Nanobody variants against a CBM2 domain-containing protein from Streptosporangiaceae

Target sequence: MRLTRFRPGRFEAEVTIENTGAAPLNQWYVQWMMPMGITMTRAWHGMKMQSGPVGMIHAPESSPRLAPGKKASARFTATLKKGEDRPRFTDVTCG

Starting nanobody, numbered sequentially rather than by an antibody scheme: DVQLVESGGGLVQPGGSLRLSCAYSGSGIRLRAMDWYRQAPGKERELVAGIAISLGSTADSTNYADSVKGRFTISRDSAKNTVYLQMNSLKPEDTAVYYCNAIAWSGGKIGEYWGQGTQVTVSS

A model of the two together, with the target as the first chain:
């Protein structure tokens, strides 16, 4: 994951997943931890979902599979509390 | 399709305890995350507690609003397709309608769902 744009009260980020295994991933996802008070607002090339400080991007319905050796990328925007600095994304997992 | 049913609400004295349940059902349902929200009259709905299931790691991720840390505990029983919110040391300000909100796979796709809510009243 990487932060691609940061402004007071909002940011953009990019999420990349690579299938390093031998079998296709069905309905792939990426999950991470972020500070409380962040709300994901829009996403492209993936479906945004969120459980409090847990952010998620799931494979889009149009492209649910990721073949072995392939990569997928998604982007999202989010809001955060005023005065908060650039968020840190931790505990990044995928499947 | 997917259905969420809250239960366990009621009237309780300050300092008392309640355990809320959110039972989820659906075709081939697999829970991804479950949050409890609450909404008091005239206030915005707020996140109370959440549990996210780590499909590639050893432990579920739990989170709590500062106002309930140390008093409320979220847990799940996957054999019963139910998520619980144990609420201890209840205060009048905990009075609200409590809603469960689930992210789950069902019917071969991921979705987000809400229950109808259950009332919790903390009063002398």
């Amino acid at each position: 994951m990487r932060l691609t744009r940061f402004r007071p009260g909002r940011f953009e980020a990019e999420v990349t997943i690579e299938n390093t295994g031998a079998a296709p991933l069905n309905q792939w996802y990426v999950q991470w931890m972020m500070p409380m008070g962040i709300t994901m607002t829009r996403a492209w090339h993936g479906m945004k979902m969120q459980s409090g400080p847990v952010g998620m991007i799931h494979a889009p319905e149009s492209s649910p599979r990721l073949a072995p050796g392939k990569k997928a990328s998604a982007r999202f925007t989010a809001t955060l509390k005023k005065g908060e600095d650039r968020p840190r994304f931790t505990d990044v997992t995928c499947g | 399709d997917v259905q969420l049913v809250e239960s366990g609400g009621g009237l309780v004295q300050p300092g008392g305890s309640l355990r809320l349940s959110c039972a989820y059902s659906g075709s081939g349902i697999r829970l991804r995350a479950m949050d409890w929200y609450r909404q008091a009259p005239g206030k915005e709905r707020e996140l109370v507690a959440g549990i996210a299931i780590s499909l590639g790691s050893t432990a579920d991720s739990t989170n709590y609003a500062d106002s309930v840390k140390g008093r409320f505990t979220i847990s799940r029983d996957s054999a019963k397709n139910t998520v619980y919110l144990q609420m201890n040391s209840l205060k009048p300000e905990d009075t609200a309608v409590y809603y469960c909100n689930a992210i789950a796979w069902s019917g071969g796709k991921i979705g987000e769902y809400w229950g109808q809510g259950t009332q919790v009243t903390v009063s002398s």

Every structure and every statement about binding here came from computation, and none from measurement.

1. The first mutant combined Ile103→Leu and Ile110→Val in the binder's CDR3. Both isoleucines lay against the target's Met49, with Ile103 also reaching its Met56 and Ile110 its His58. The verdict on the pair was reduced predicted binding, and the starting sequence remained the working design. No reliable pose emerged, so the loss could not be traced to particular contacts.

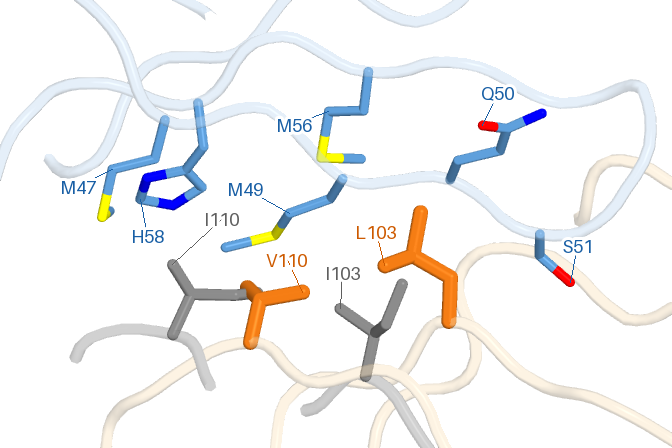
Ile103→Leu and Ile110→Val beside target Met49, Met56 and His58, with old side chains gray, new ones orange and target residues blue. These views use one predicted model apiece and draw its polar contacts as dashes; a bond that most other predictions lack is treated as absent in the text.

2. Ser54→Thr in CDR2 came with Trp105→Leu in CDR3. The serine had grazed the target's Gln31, and the tryptophan had rested on its His58. For this mutant, predicted affinity held about steady, and the working design was kept. Thr54 hydrogen-bonded to target Gln31 and met target Thr93, while binder Arg32 lost its own bond to Gln31 and Leu105 only brushed target Gln27. Gains and losses may have cancelled.

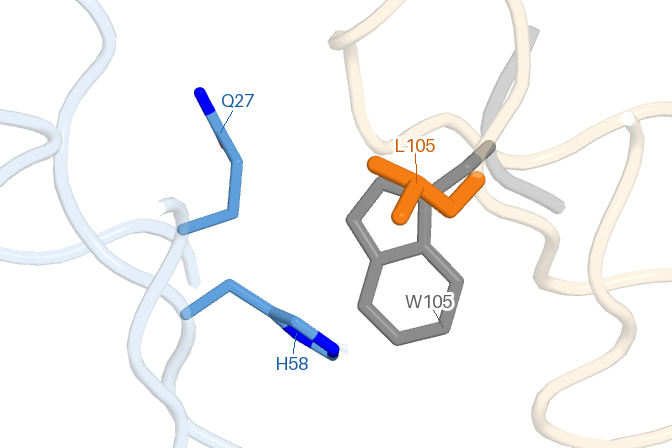
Trp105→Leu near target Gln27 and His58.

3. Arg32→Gln and Ala33→Leu altered CDR1. The arginine had lain across the target's Tyr29, Met56 and His58 and hydrogen-bonded to its Gln31, while the alanine skimmed its Ser51 and Met56. Modelling placed the mutant below the working design. Its pose was too uncertain to show which replacement mattered.

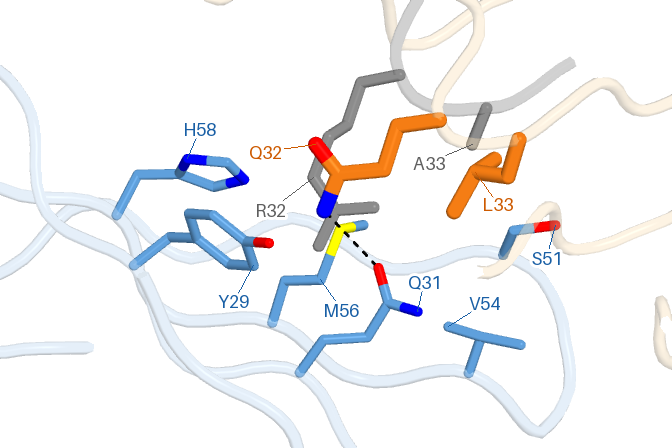
Arg32→Gln and Ala33→Leu with target Tyr29, Gln31, Ser51 and Met56.

4. Met34→Ala changed a CDR1 residue with no stable target contact, and Leu55→Pro a CDR2 residue that leaned on the target's Tyr29. After these replacements, the binder showed a large gain in predicted affinity and became the working design. The pose shifted, loosening contacts with target Tyr29, Met56 and His58. The backbones of binder Ala34 and Asp35 now hydrogen-bonded to target Ser51, and Asp35 also bonded to the backbone of target Gly52. Closer seating of CDR1 probably outweighed the lost packing, though neither replacement was tested alone.

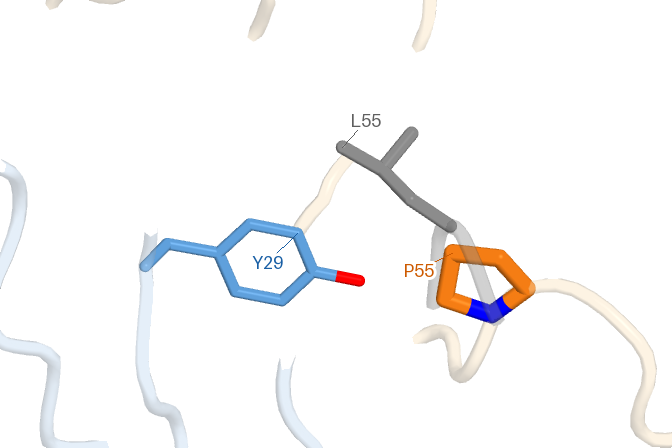
Leu55→Pro beside target Tyr29.

5. Ile53→Val in CDR2 accompanied Ile103→Thr. The backbone of Ile53 had bonded to the target's Gln31, and Ile103 had covered its Met49, Gln50, Ser51 and Met56. The computed verdict was greatly reduced binding. Val53 kept its bond, but Thr103 retained only target Met56, and binder Ala34 and Asp35 lost their backbone bonds to target Ser51. A smaller, more polar residue at 103 probably fitted this methionine-rich patch poorly.

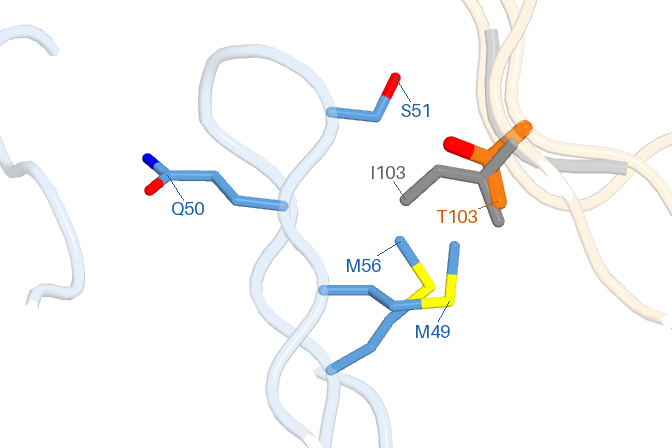
Ile103→Thr with target Met49, Gln50, Ser51 and Met56.

6. Ile51→Pro and Ser54→Gly both fell in CDR2, where the isoleucine had just reached the target's Val54 and the serine had sat against its Thr93. Predicted affinity declined steeply. Pro51 packed against target Met33 and Val54, but Gly54 made no lasting contact, and both CDR1 backbone bonds to target Ser51 disappeared. Proline and glycine alter backbone preferences and may have unsettled the neighboring loops.

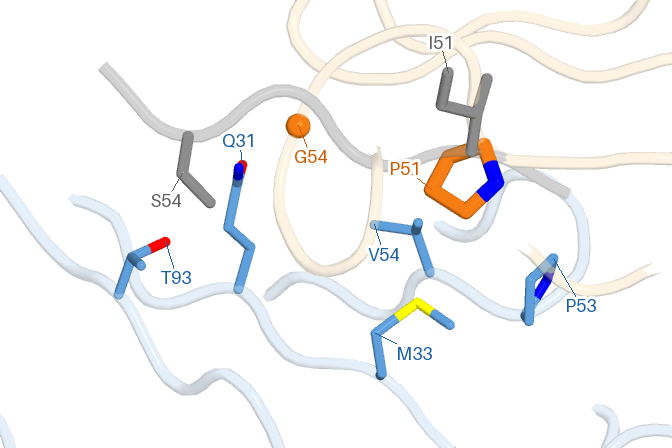
Ile51→Pro and Ser54→Gly near target Met33, Val54 and Thr93.

7. This mutant carried Arg32→Pro, Ser54→Tyr and Pro55→Glu. Arg32 had engaged the target's Tyr29 and Gln31, Ser54 its Thr93, and Pro55, faintly, its Tyr29. The prediction put it below the working design. Pro32 met target Met56, Tyr54 bonded to the backbone of target Asp91, and Glu55 found no steady partner. These contacts apparently did not repay the bonds lost from binder positions 32 and 53 to target Gln31, and from Asp35's backbone to target Ser51.

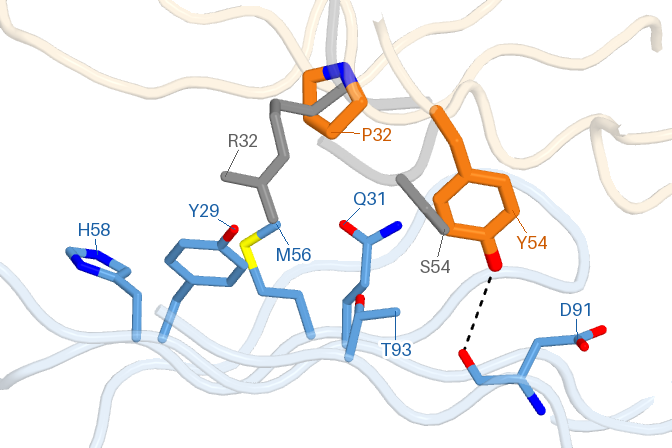
Arg32→Pro and Ser54→Tyr with target Tyr29, Gln31, Met56, Asp91 and Thr93.

8. Ala102→Ser and Ile103→Trp changed adjacent CDR3 residues, the first marginally touching the target's Ser51 and the second spanning its Met49 to Ser51 and Met56. The binder then showed a large loss in predicted affinity. Trp103 kept those partners and bonded to the backbone of target Gln50, but binder Glu112 lost its hold on target Met49 and Gln50, and Asp35 its backbone bond to target Ser51. The bulky indole may have crowded out its neighbors.

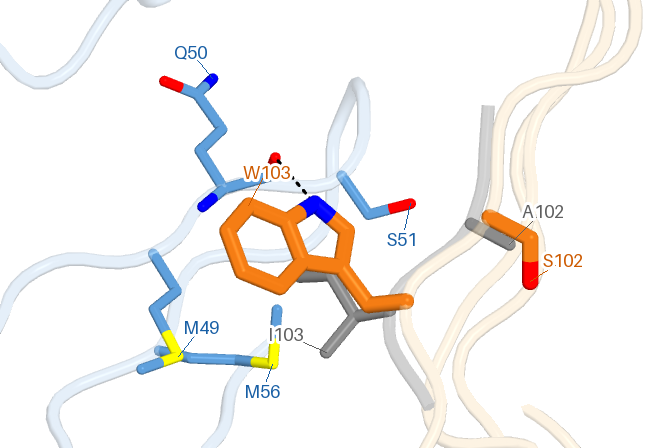
Ala102→Ser and Ile103→Trp beside target Met49, Gln50, Ser51 and Met56.

9. Ala34→Pro and Ile53→Phe replaced residues whose backbones bonded to the target's Ser51 and Gln31, respectively. The verdict was much weaker predicted binding. No dependable pose was found. Proline lacks an amide hydrogen and restricts the backbone, which could have disturbed CDR1, but the phenylalanine may also have contributed.

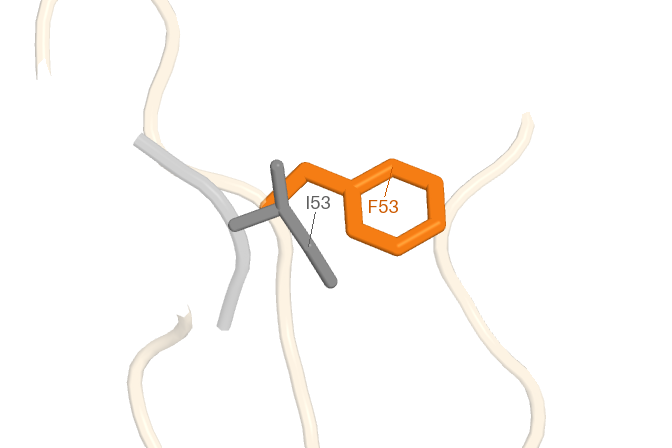
Ile53→Phe, with no target residue near enough to be drawn.

10. Ile51→Leu was paired with Ile110→Val. Ile51 had lightly touched the target's Val54, and Ile110 had rested on its Met49 and His58. For this mutant, modelled affinity fell sharply. Both new residues kept the old contacts, yet the CDR1 backbone bonds to target Ser51 vanished, as did binder Asp35's packing against target Gly52. The effect seemed indirect, and local contacts did not explain it.

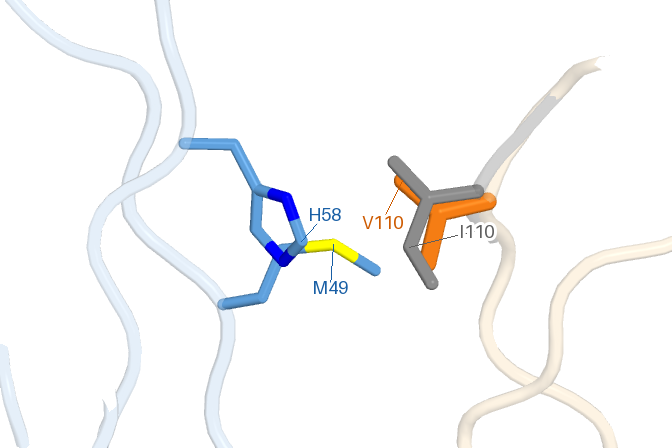
Ile110→Val against target Met49 and His58.

11. Arg32→Asn came with Ile110→Phe. The arginine had contacted the target's Tyr29 and Gln31, and the isoleucine its Met49 and His58. Modelling placed the mutant above the working design, which it replaced. Asn32 bonded to target Gln31 through both backbone and side chain and packed against target Met56, while Phe110 added target Tyr29 and Met56 to the old contacts. Either the amide pairing or the broader packing could have supplied the gain.

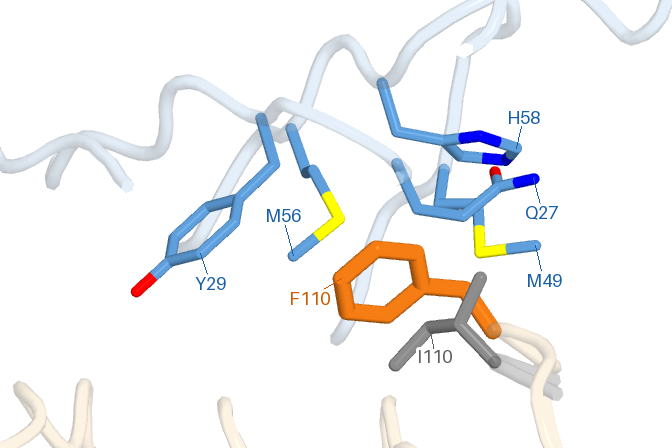
Ile110→Phe among target Tyr29, Met49, Met56 and His58.

12. Ala34→Arg and Phe110→Gly altered the backbone partner of the target's Ser51 and the ring lying on its Tyr29, Met49, Met56 and His58. Afterwards the binder showed a large predicted loss of affinity. No pose could be trusted. Glycine offered no side chain for packing, and arginine may have been too large for position 34.

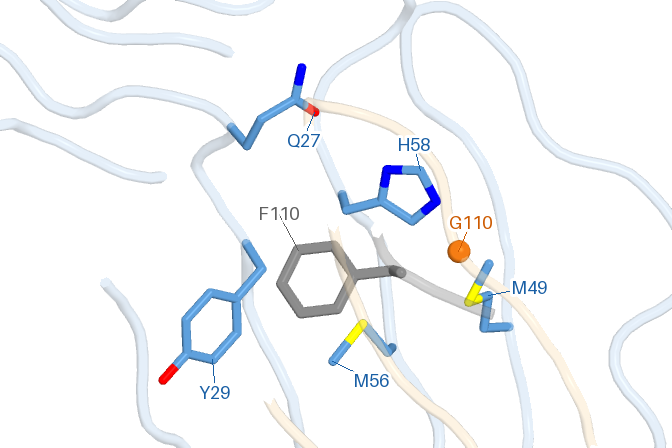
Phe110→Gly, laid onto the earlier pose, with target Tyr29, Met49, Met56 and His58.

13. Ile51→Leu, Ala52→Asp and Ile103→Ala were made together. Ile51 had grazed the target's Val54, Ala52 had packed against it, and Ile103 had covered the patch around its Met49 and Met56. The predicted verdict was severely reduced binding. The binder took a different pose, with Asp52 forming a salt bridge to target Arg7 and Ala103 meeting target Pro8. A charge facing valine and a shortened CDR3 side chain probably made the original site less favorable.

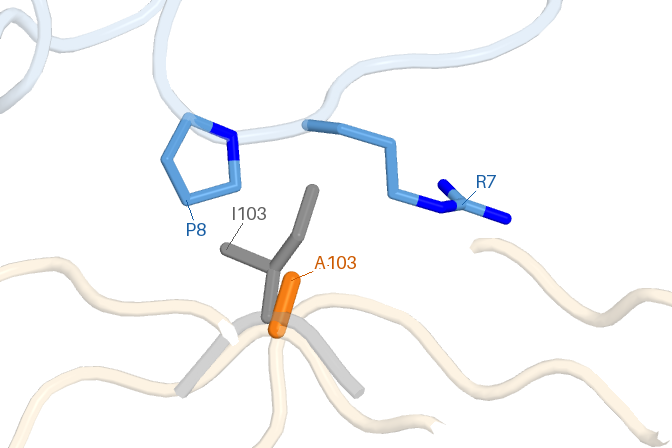
Ile103→Ala near target Arg7 and Pro8, with the old binder laid onto the new pose.

14. Ser54→Val joined two CDR3 replacements, Asn101→Ser and Glu112→Asp. Ser54 had brushed the target's Thr93, and Asn101 its Gln50 to Gly52, while Glu112 lay on its Met49 and bonded to its Gln50 backbone. Expected affinity declined. Val54 packed against target Thr93, but Asp112 lost the hydrogen bond, plausibly because it was one carbon shorter, and binder Asp35 no longer packed against target Gly52.

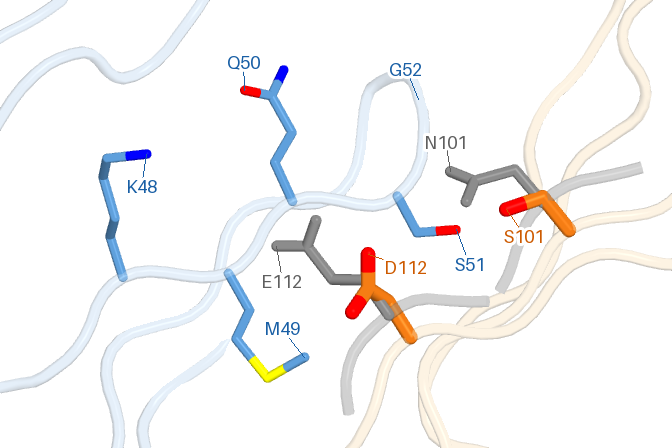
Glu112→Asp and Asn101→Ser along target Met49 to Gly52.

15. Ala34→Tyr and Asn101→Thr changed the residue whose backbone bonded to the target's Ser51 and one that skimmed its Gln50 to Gly52. The calculation ranked this mutant far below the working design. Both new residues made only glancing contact with target Ser51, and the bond from position 34 was gone. The large ring may have kept CDR1 from seating closely.

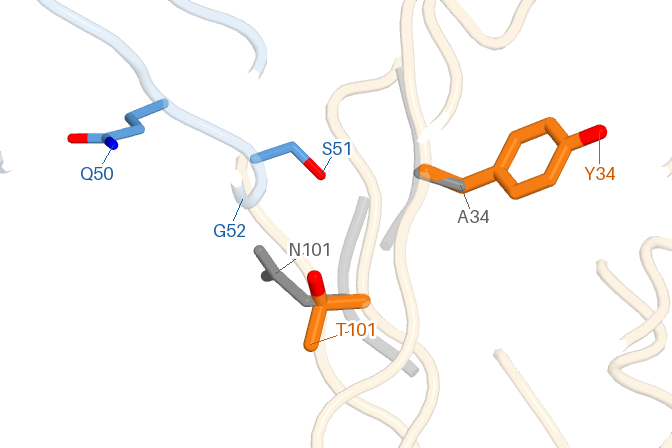
Ala34→Tyr and Asn101→Thr near target Gln50, Ser51 and Gly52.

16. This mutant combined Ile53→Val, Ser54→Ile and Phe110→Thr. Ile53 had bonded through its backbone to the target's Gln31, Ser54 had grazed its Thr93, and Phe110 had covered its Tyr29, Met49, Met56 and His58. After the replacements, the binder gained predicted affinity and became the working design. Val53 kept its bond, and Thr110 kept every partner but target Tyr29. Binder Ile54 and Pro55 packed against target Asp91 and Thr93, respectively, and Gly108's backbone bonded to target Gln27, although Asn32 lost a bond to target Gln31. Wider CDR2 contact may have helped, and a ring at 110 appeared dispensable.

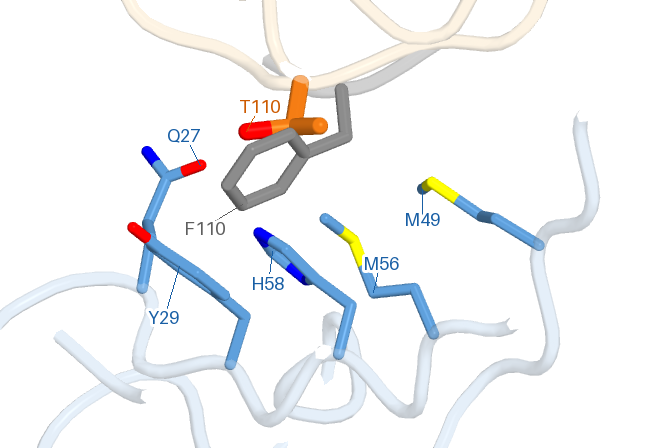
Phe110→Thr with target Tyr29, Met49, Met56 and His58.

17. Ala34→Gly, Gly50→Lys and Lys109→Ser spanned all three CDRs. The old residues had only lightly touched the target, at its Ser51, its Met33 and Pro53, and its Gln27, respectively. The verdict was a steep fall in predicted binding. The pose was unresolved, so any cause was conjectural, but lysine may not have fitted the space left by glycine.

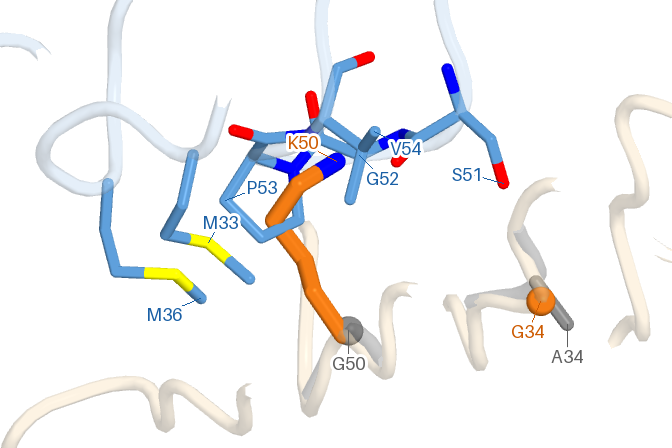
Gly50→Lys and Ala34→Gly, laid onto the earlier pose, near target Met33, Ser51 and Pro53.

18. Asp35→Thr, Ala52→Val and Ile103→Val came together. Asp35 had hydrogen-bonded to the target's Ser51 and Gly52, Ala52 had met its Val54, and Ile103 had covered its Met49 to Ser51 and Met56. Computed affinity declined greatly. The new residues largely preserved those contacts and further hydrogen bonds appeared, though binder Gly108 lost its bond to target Gln27. The contacts did not account for so large a drop.

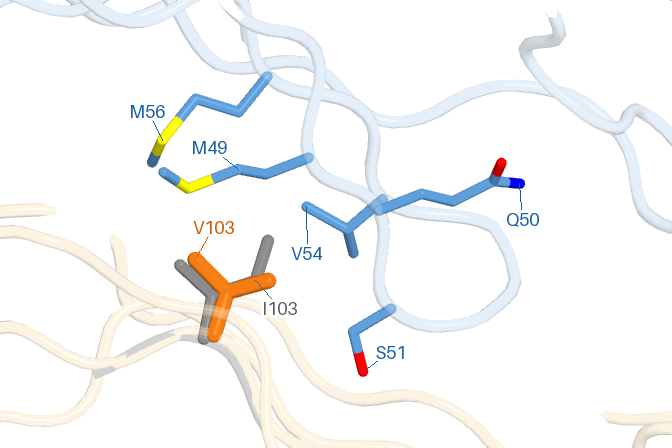
Ile103→Val beside target Met49, Gln50, Ser51 and Met56.

19. Thr58→Gly changed a CDR2 residue without a steady target partner, and Glu112→Gln one that engaged the target's Met49 and Gln50 backbone. Modelling placed the mutant below the working design. Gln112 kept the hydrogen bond but left target Met49, while binder Gly108 and Thr110 lost target Gln27 and His58, respectively. Removing the charge may have shifted CDR3, although the glycine could also have contributed.

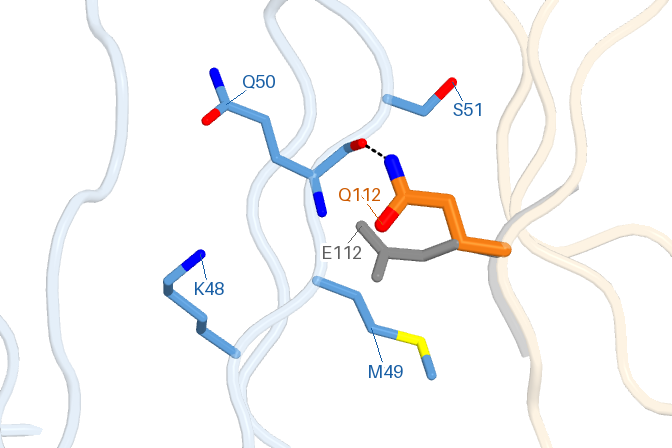
Glu112→Gln near target Lys48, Met49 and Gln50.

Mutant 16 was the best design overall, with a confidently modelled interface and far stronger predicted binding than the start. It carried Arg32→Asn, Met34→Ala, Ile53→Val, Ser54→Ile, Leu55→Pro and Ile110→Thr.

Final sequence: DVQLVESGGGLVQPGGSLRLSCAYSGSGIRLNAADWYRQAPGKERELVAGIAVIPGSTADSTNYADSVKGRFTISRDSAKNTVYLQMNSLKPEDTAVYYCNAIAWSGGKTGEYWGQGTQVTVSS

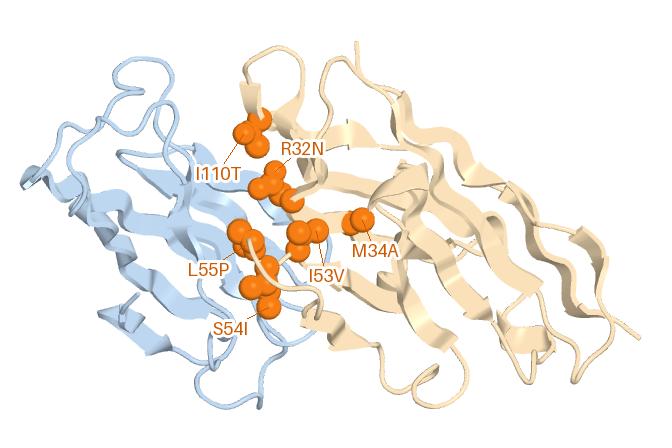
The whole final complex, with the target pale blue, the binder pale orange and side chains that differ from the start as orange spheres.

The predictions favored a binder that seated CDR1 closely on the target's Ser51 and Gly52, with Asp35 supplying hydrogen bonds and alanine at 34. They favored the binder's medium-sized, hydrophobic Ile103 on target Met49 and Met56, flanked by Glu112 reaching the target's Gln50 backbone. Position 110 covered target Met49, Met56 and His58 with either phenylalanine or threonine, although both valine mutants fared poorly, so size alone was no guide.

In CDR2, the favored arrangement put the small Ala52 against target Val54, the backbone of residue 53 on target Gln31, and the nonpolar Ile54 and Pro55 against target Asp91 and Thr93. Binder Asn32 rested on target Met56, and framework residues Leu47, Ser61 and Asn63, never varied, completed the contact around target Met36, Pro53 and Asp91.

Because replacements always came in groups, the cautions remained inferences. The predictions disfavored bulk, proline or glycine at binder position 34, charge or added bulk at 50 and 52, and every tested substitute for Ile51, Ile103 or Glu112. New contacts elsewhere did not make up for losing the CDR1 backbone's hold on target Ser51.